A nanobody against an archaeal winged helix-turn-helix protein

The surface this nanobody covers combines a patch of aromatic and aliphatic side chains, a basic loop near the N-terminus and a C-terminal helix bearing both positive and negative charges. It belongs to an ArnR1-like winged helix-turn-helix domain-containing protein from a Candidatus Bathyarchaeota archaeon.

Target sequence: MKRRRVDLNFAKIVLAELERYGPLGRTQLEKRALIKDGSRATRARFDGILQFLKEHGYVEKASAERRAPYRITGKGRRFLEAL

Starting nanobody: QVQLVESGGGLVQAGGSLRLSCAASGSSISFYTFGWYRQAPGKQRELVAVILTDGAAHYADSVEGRSTISSDNAKNTVYLQLSSLKPEDTAVYYCNAVLPRRSLSERLEKYWGQGTQVTVSS

The predicted pose of the binder on its target:
Amino acid sequence: MKRRRVDLNFAKIVLAELERYGPLGRTQLEKRALIKDGSRATRARFDGILQFLKEHGYVEKASAERRAPYRITGKGRRFLEAL
Amino acid sequence: QVQLVESGGGLVQAGGSLRLSCAASGSSISFYTFGWYRQAPGKQRELVAVILTDGAAHYADSVEGRSTISSDNAKNTVYLQLSSLKPEDTAVYYCNAVLPRRSLSERLEKYWGQGTQVTVSS
Repeated sequence: MKRRRVDLNFAKIVLAELERYGPLGRTQLEKRALIKDGSRATRARFDGILQFLKEHGYVEKASAERRAPYRITGKGRRFLEAL
Repeated sequence: QVQLVESGGGLVQAGGSLRLSCAASGSSISFYTFGWYRQAPGKQRELVAVILTDGAAHYADSVEGRSTISSDNAKNTVYLQLSSLKPEDTAVYYCNAVLPRRSLSERLEKYWGQGTQVTVSS
């Protein structure tokens, strides 16, 4: 299985924004996370982190709606607490 | 509630390997998430690896592909295997245990060991 490089510091930022302010839509989450990171990170970097968090069940859509906002899961909160 | 003692550090040549141990007492490791952190002189402490209560493990970019975190419930010990060591891996390595909260109103309980020195020579 091919491993994807994961920026765990950025993952922590994304989860923390969802924990405090979620549920958040994709655009709002990205804006908040990039501001907190203090970097000029690209959309591709955010997309990679969001995919990682979704794949591991740390983040989920808040409802079945197509454009539902994201929220942190219980599993995601436990991961965030370990970071 | 839980006490942590790291061991397994030492002086090693670049390209070598070490296995760090985090022996826990006072409670079962099965109740905690564990992380390994490191701090080099003059630098901020940084996360190296984390293992969650369900066994999921994640690694910092700097050690991805060169490290493995694992646990042994029978020995009540968490391990960090480091390989292909580089001089920039030189640091004090700490293990950390976090008791997952059942509700947000609970105080987050984090426990740290004393650290073990890893020195990688070129």

All structures and effects described here are computed predictions of the interface, not measurements. Residues are numbered sequentially along each chain, without an antibody numbering scheme. Each trial mutates the parent, meaning the best design so far, and is compared with it. Mutations are always in the binder.

1. What does Y59I/K110H do at the edges of the interface? The binder's Tyr59, in CDR2, grazes the target's Arg3, Val6 and Leu8, while Lys110, in CDR3, brushes target Glu81. The pair is predicted to be deleterious and is dropped. Ile59 no longer reaches Arg3, His110 stays marginal, and binder Thr33 settles against target Ala82. Shortening either side chain could be responsible, but these faint contacts offer little explanation.

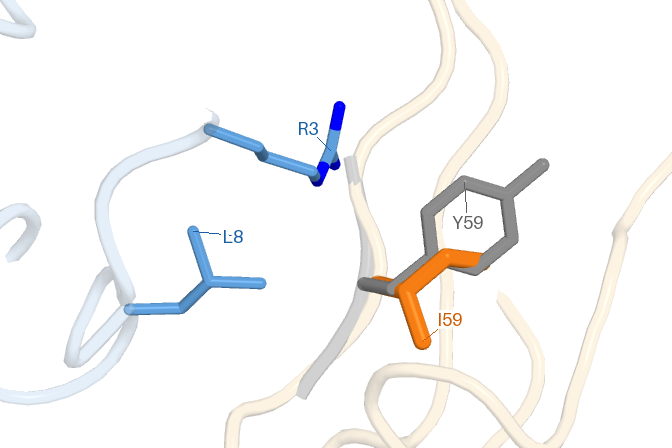
Y59I near target Arg3 and Leu8, with the old side chain gray, the new one orange and target residues blue. These views use one predicted model apiece and draw its polar contacts as dashes; the discussion ignores those that don't recur across predictions.

2. How does CDR3 respond to L104Q/L108Y? Binder Leu104 lies at the fringe of target Glu19 and Arg77, and Leu108 rests against target Glu81. The predicted effect is strongly deleterious, so both leucines stay. No reliable binding mode emerges, leaving no new contacts to examine. A bulky ring may fit poorly at 108, though the two mutations cannot be separated.

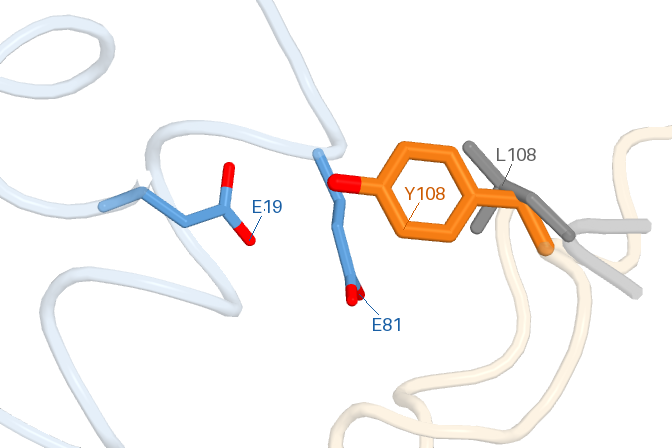
L108Y with target Glu19 and Glu81.

3. What happens around the target's Glu81 with R101K/L108R? Binder Arg101 forms a salt bridge with this glutamate, and Leu108 packs against it. This combination is predicted to be deleterious and is set aside. The nanobody cannot be placed with confidence. Both new residues are positive, which suggests that charge alone is insufficient: arginine's reach at 101 or leucine's nonpolar shape at 108 may matter too.

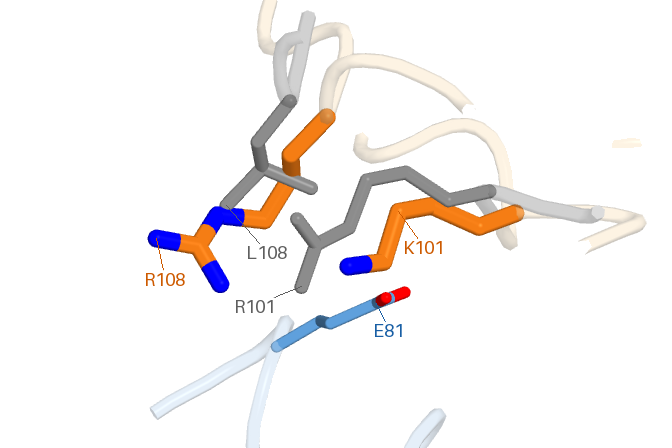
L108R and R101K with target Glu81.

4. What follows from L52G in CDR2? The binder's Leu52 lies against the target's Tyr58 and Phe79. Removing its side chain is predicted to be severely deleterious, and the parent is retained. The position of the nanobody becomes uncertain. Glycine presumably leaves those aromatic rings uncovered and may also loosen the loop.

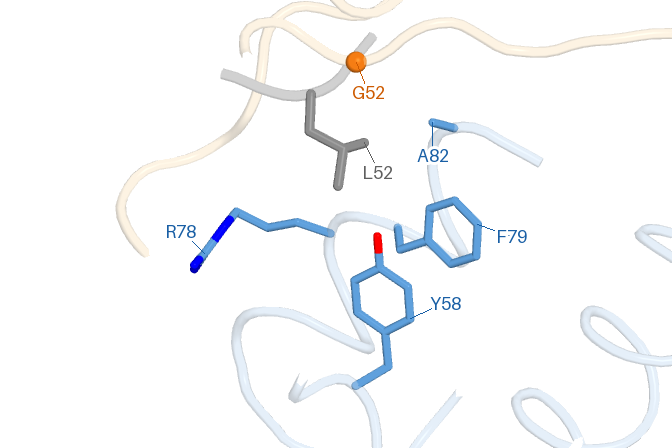
L52G with target Tyr58, Arg78, Phe79 and Ala82.

5. How does the design fare with H58A? The binder's His58, also in CDR2, packs among target Leu8, Phe52, His56, Tyr58 and Phe79 and hydrogen-bonds to that tyrosine. Alanine is predicted to be deleterious and is not kept. It retains only Leu8, and the nanobody shifts, gaining contacts with target Asp7, Ala82 and Leu83 while binder Pro100 leaves target Arg78. These gains apparently cannot replace a ring that both fills the aromatic patch and supplies a polar partner.

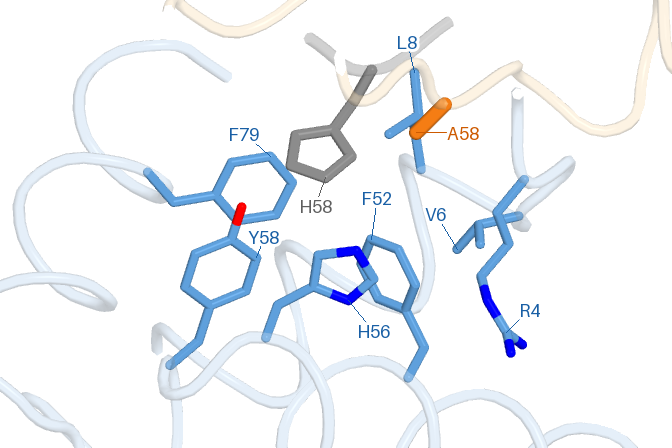
H58A with target Arg4, Val6, Leu8, Phe52, His56, Tyr58 and Phe79.

6. What is the effect of T33S in CDR1? Binder Thr33 makes only glancing contact with target Ala82. The mutation is predicted to be beneficial, and Ser33 becomes part of the parent. Serine touches Ala82 just as lightly, while binder Asp61 now packs against target Arg5. Losing a methyl group may let the nanobody seat more comfortably, although the local contacts do not show why.

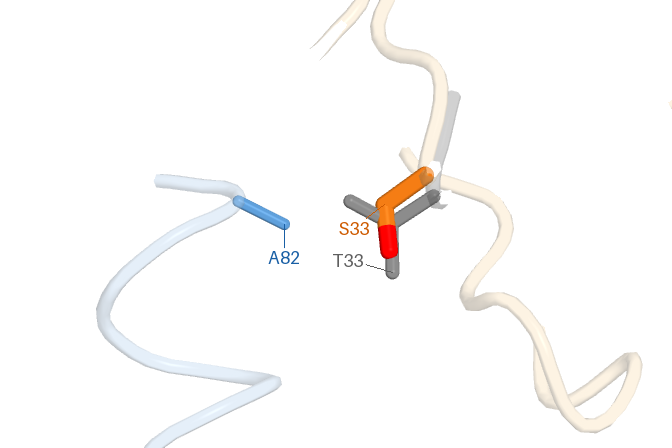
T33S beside target Ala82.

7. What comes of the nonpolar substitutions H58I/R101L? Binder His58 sits in the aromatic patch, hydrogen-bonded to target Tyr58, and Arg101 pairs with target Glu81. Together they are predicted to be strongly deleterious, and neither is adopted. Ile58 contacts target Val6, Leu8, Phe52 and Phe79 but loses His56 and Tyr58, and binder Leu52 also parts from that tyrosine. Leu101 packs on Glu81 and makes a backbone hydrogen bond to it, without the charge pairing. New backbone bonds to Val6 seem not to compensate, and either mutation could account for the loss.

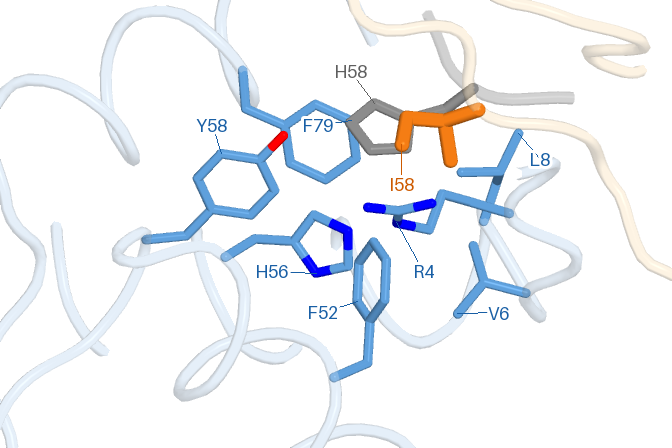
H58I with target Arg4, Val6, Leu8, Phe52, His56, Tyr58 and Phe79.

8. What does P100G mean for CDR3? In this parent, binder Pro100 only skims target Arg78 and Glu81. The change is predicted to be neutral, so proline remains. Glycine keeps the same faint contacts, suggesting that neither the ring nor its rigidity contributes much here.

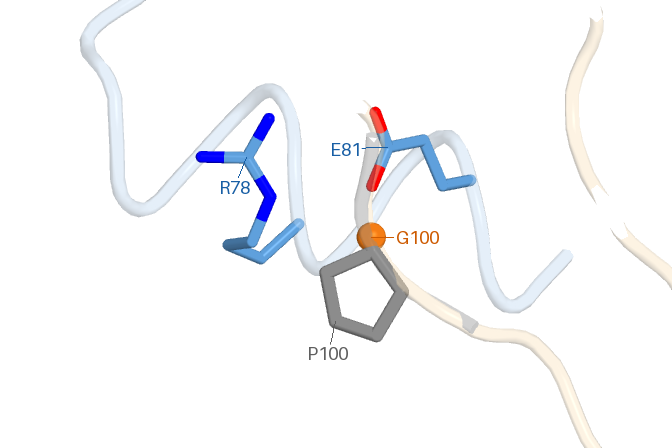
P100G near target Arg78 and Glu81.

9. And L99F, one position earlier? Binder Leu99 has no consistent contact with the target. A neutral effect is predicted, and the parent is unchanged. Phe99 also stays clear of the target, which probably explains the tolerance. Binder Tyr59 and Ser67 pick up contacts with target Arg3, and binder Arg101 with target Arg78, to no net advantage.

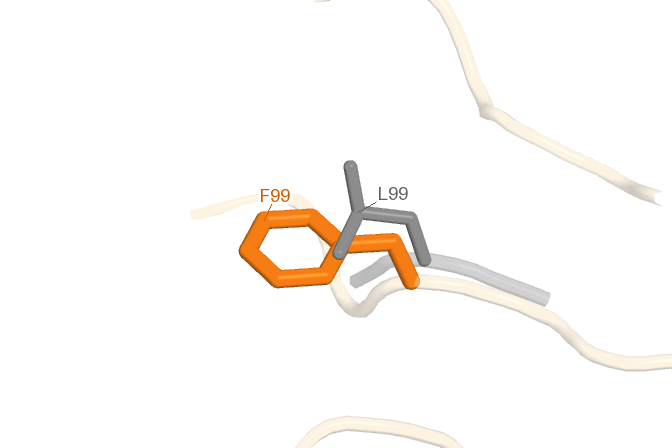
L99F, with no target residue close enough to be drawn.

10. How does V98P affect the base of CDR3? Binder Val98 packs against target Glu81 and Ala82. Proline is predicted to be deleterious and is discarded. It keeps both contacts, and binder Val50 gains one with target Phe79, so the contacts do not explain the result. Proline lacks a backbone NH and may strain the strand leading into the loop.

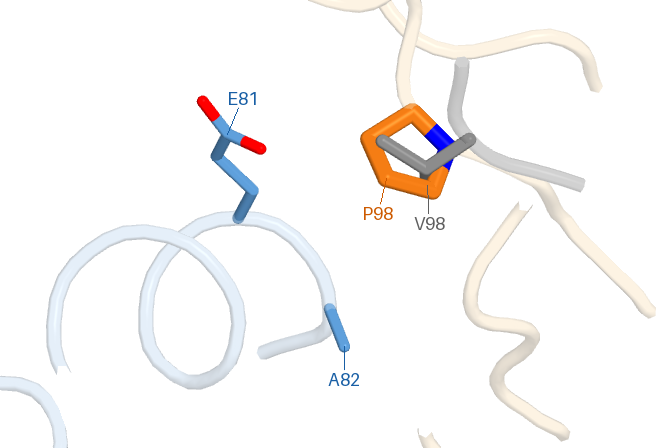
V98P with target Glu81 and Ala82.

11. What does an aromatic ring do in L52F? The binder's Leu52 covers the target's Tyr58 and Phe79. The prediction is markedly deleterious, and leucine stays. The new ring holds Phe79 but trades Tyr58 for Ala82, while other binder residues gain contacts at target Arg3, Asp7 and Glu81. Together with the glycine result, this suggests that the site needs leucine's particular size and shape to span both target rings.

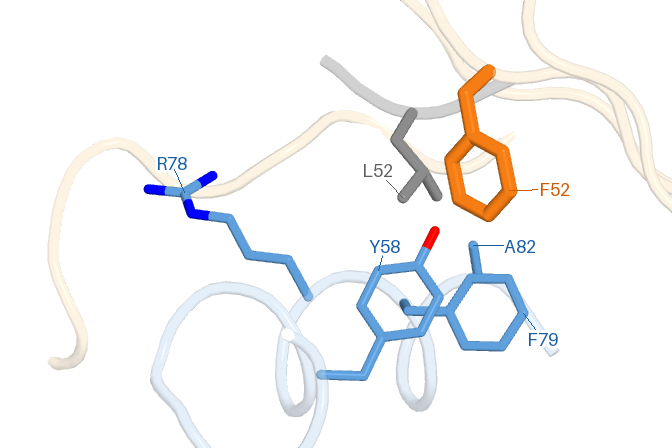
L52F with target Tyr58, Arg78, Phe79 and Ala82.

12. What results from adding a negative charge with L104E? Binder Leu104 just reaches target Arg77. This one is predicted to be neutral and is not carried forward. Glu104 remains at the fringe and forms no salt bridge, probably because it is too exposed or distant. Its tolerance hints that position 108 caused the trouble in trial 2, without establishing it.

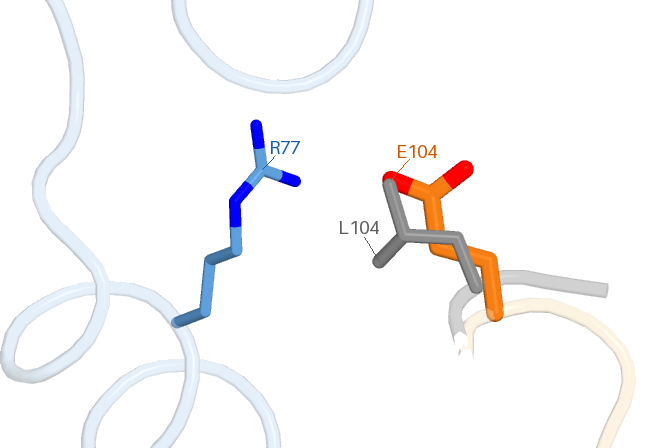
L104E near target Arg77.

13. Where does H58L/K110H lead? Binder His58 packs into the aromatic patch and bonds to target Tyr58, while Lys110 lightly touches target Glu81 and Leu83. The double mutation is predicted to be highly deleterious, and the parent stands. Leu58 meets target Arg4, Leu8, Phe52 and Phe79 but gives up His56 and Tyr58, and His110 only brushes Glu81. Binder Leu52 again loses target Tyr58, and Asp61 loses its hold on target Arg5 and its hydrogen bond to Val6. His110 may share the blame, but every replacement at 58 sacrifices the tyrosine, pointing to that interaction as a likely anchor.

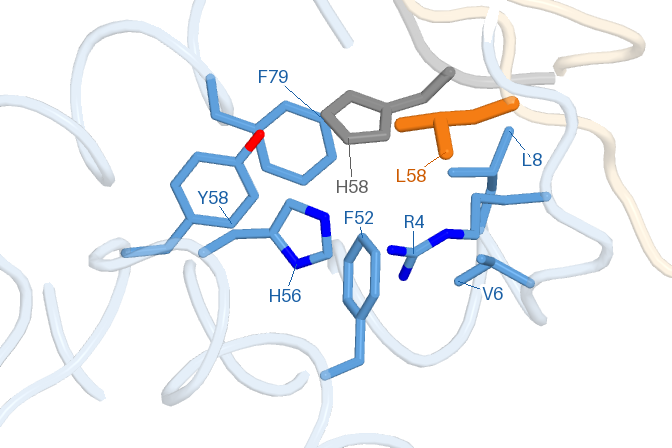
H58L with target Arg4, Val6, Leu8, Phe52, His56, Tyr58 and Phe79.

14. What does E109K/K110R change at the end of CDR3? Binder Glu109 makes no lasting target contact, and Lys110 grazes target Glu81 and Leu83. The pair is predicted to be beneficial, and both mutations join the parent. Arg110 hydrogen-bonds to the backbone of Glu81, while Lys109 remains out of contact. Arginine's long, donor-rich side chain plausibly suits the exposed carbonyls at a helix end, but the charge reversal at 109 could also contribute.

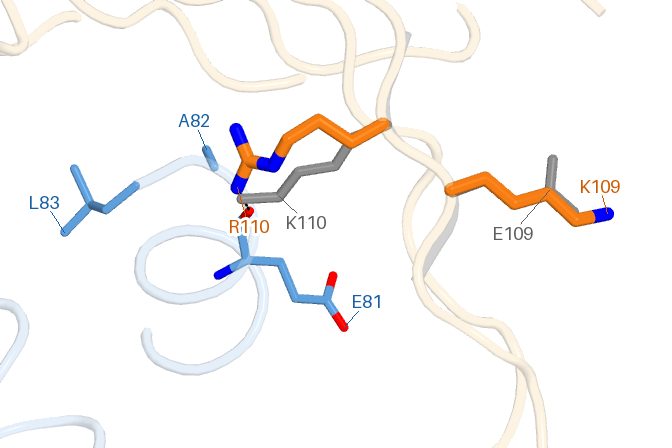
K110R and E109K with target Glu81, Ala82 and Leu83.

15. How does S33D behave in CDR1? Binder Ser33 is in slight contact with target Ala82. Aspartate is predicted to be deleterious, so serine is kept. Asp33 presses more closely on Ala82 and binder Asp54 gains a salt bridge with target Lys75, but binder Val98 loses target Glu81 and Arg101 loses a salt bridge with target Glu19. A larger, charged group beside a nonpolar methyl may unsettle the neighbouring CDR3.

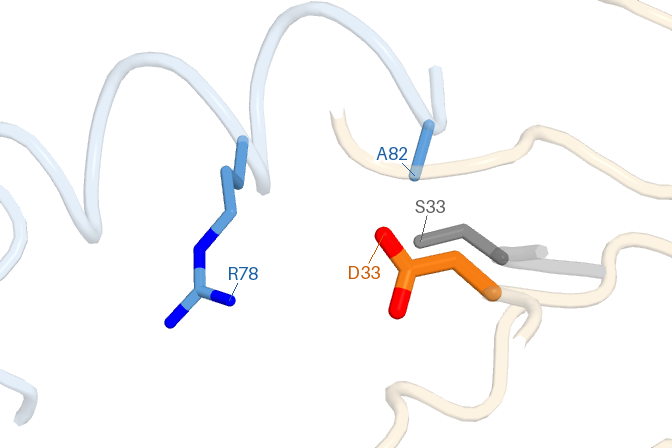
S33D with target Arg78 and Ala82.

16. What happens with the larger side chains of S33M/L52W? Binder Ser33 skims target Ala82, and Leu52 packs against target Tyr58 and Phe79. The outcome is predicted to be strongly deleterious, and both are rejected. No dependable arrangement of the complex is found. Crowding would fit the earlier results at both positions, though neither mutation is isolated here.

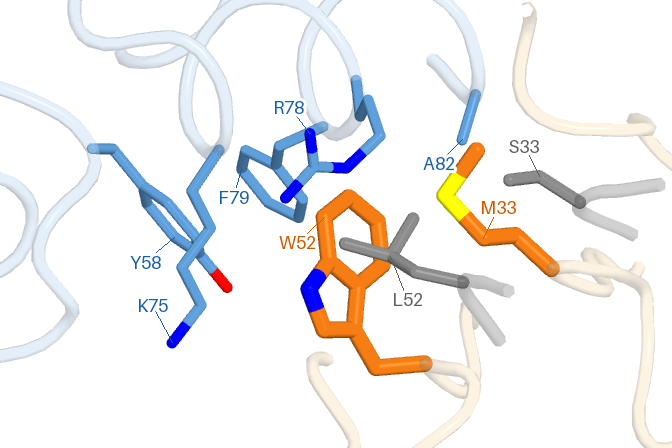
L52W and S33M with target Tyr58, Lys75, Arg78, Phe79 and Ala82.

The best design carries T33S/E109K/K110R. It is predicted to be a large improvement on the start, with moderate confidence in the modelled interface.

Final nanobody: QVQLVESGGGLVQAGGSLRLSCAASGSSISFYSFGWYRQAPGKQRELVAVILTDGAAHYADSVEGRSTISSDNAKNTVYLQLSSLKPEDTAVYYCNAVLPRRSLSERLKRYWGQGTQVTVSS

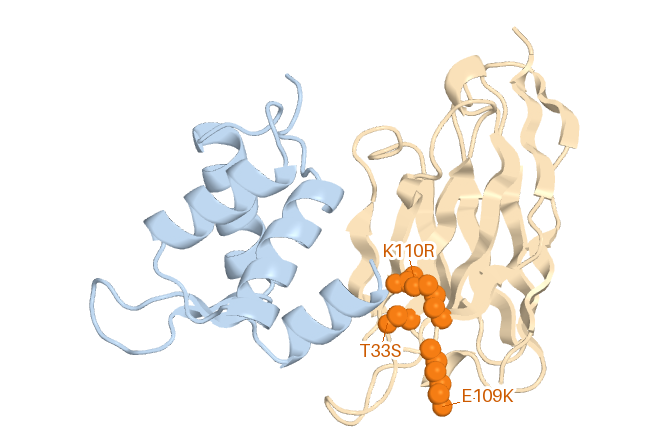
The final complex, with the target pale blue, the binder pale orange and side chains that differ from the start as orange spheres.

The predictions favor a binder that closely fits the target's aromatic patch. Binder position 58 suits histidine, which packs there and hydrogen-bonds to target Tyr58, and position 52 suits leucine, spanning target Tyr58 and Phe79. Around target Glu81, they favor Val98 and Leu108 for packing, Arg101 for salt bridges to Glu81 and Glu19, and Arg110, introduced with Lys109, for a backbone hydrogen bond. Position 33 does best with a small, uncharged serine.

The binder's framework adds contacts that no trial tests directly: Tyr37 with target Leu83, Leu47 with Leu8, Asp61 with Arg5 and Val6, and Glu64 with Arg3. Binder positions 99, 100 and 104 each tolerate the single mutation tried. The predictions argue against shrinking or enlarging Leu52, replacing His58 with an aliphatic residue, putting proline at 98, or adding bulk or negative charge at 33.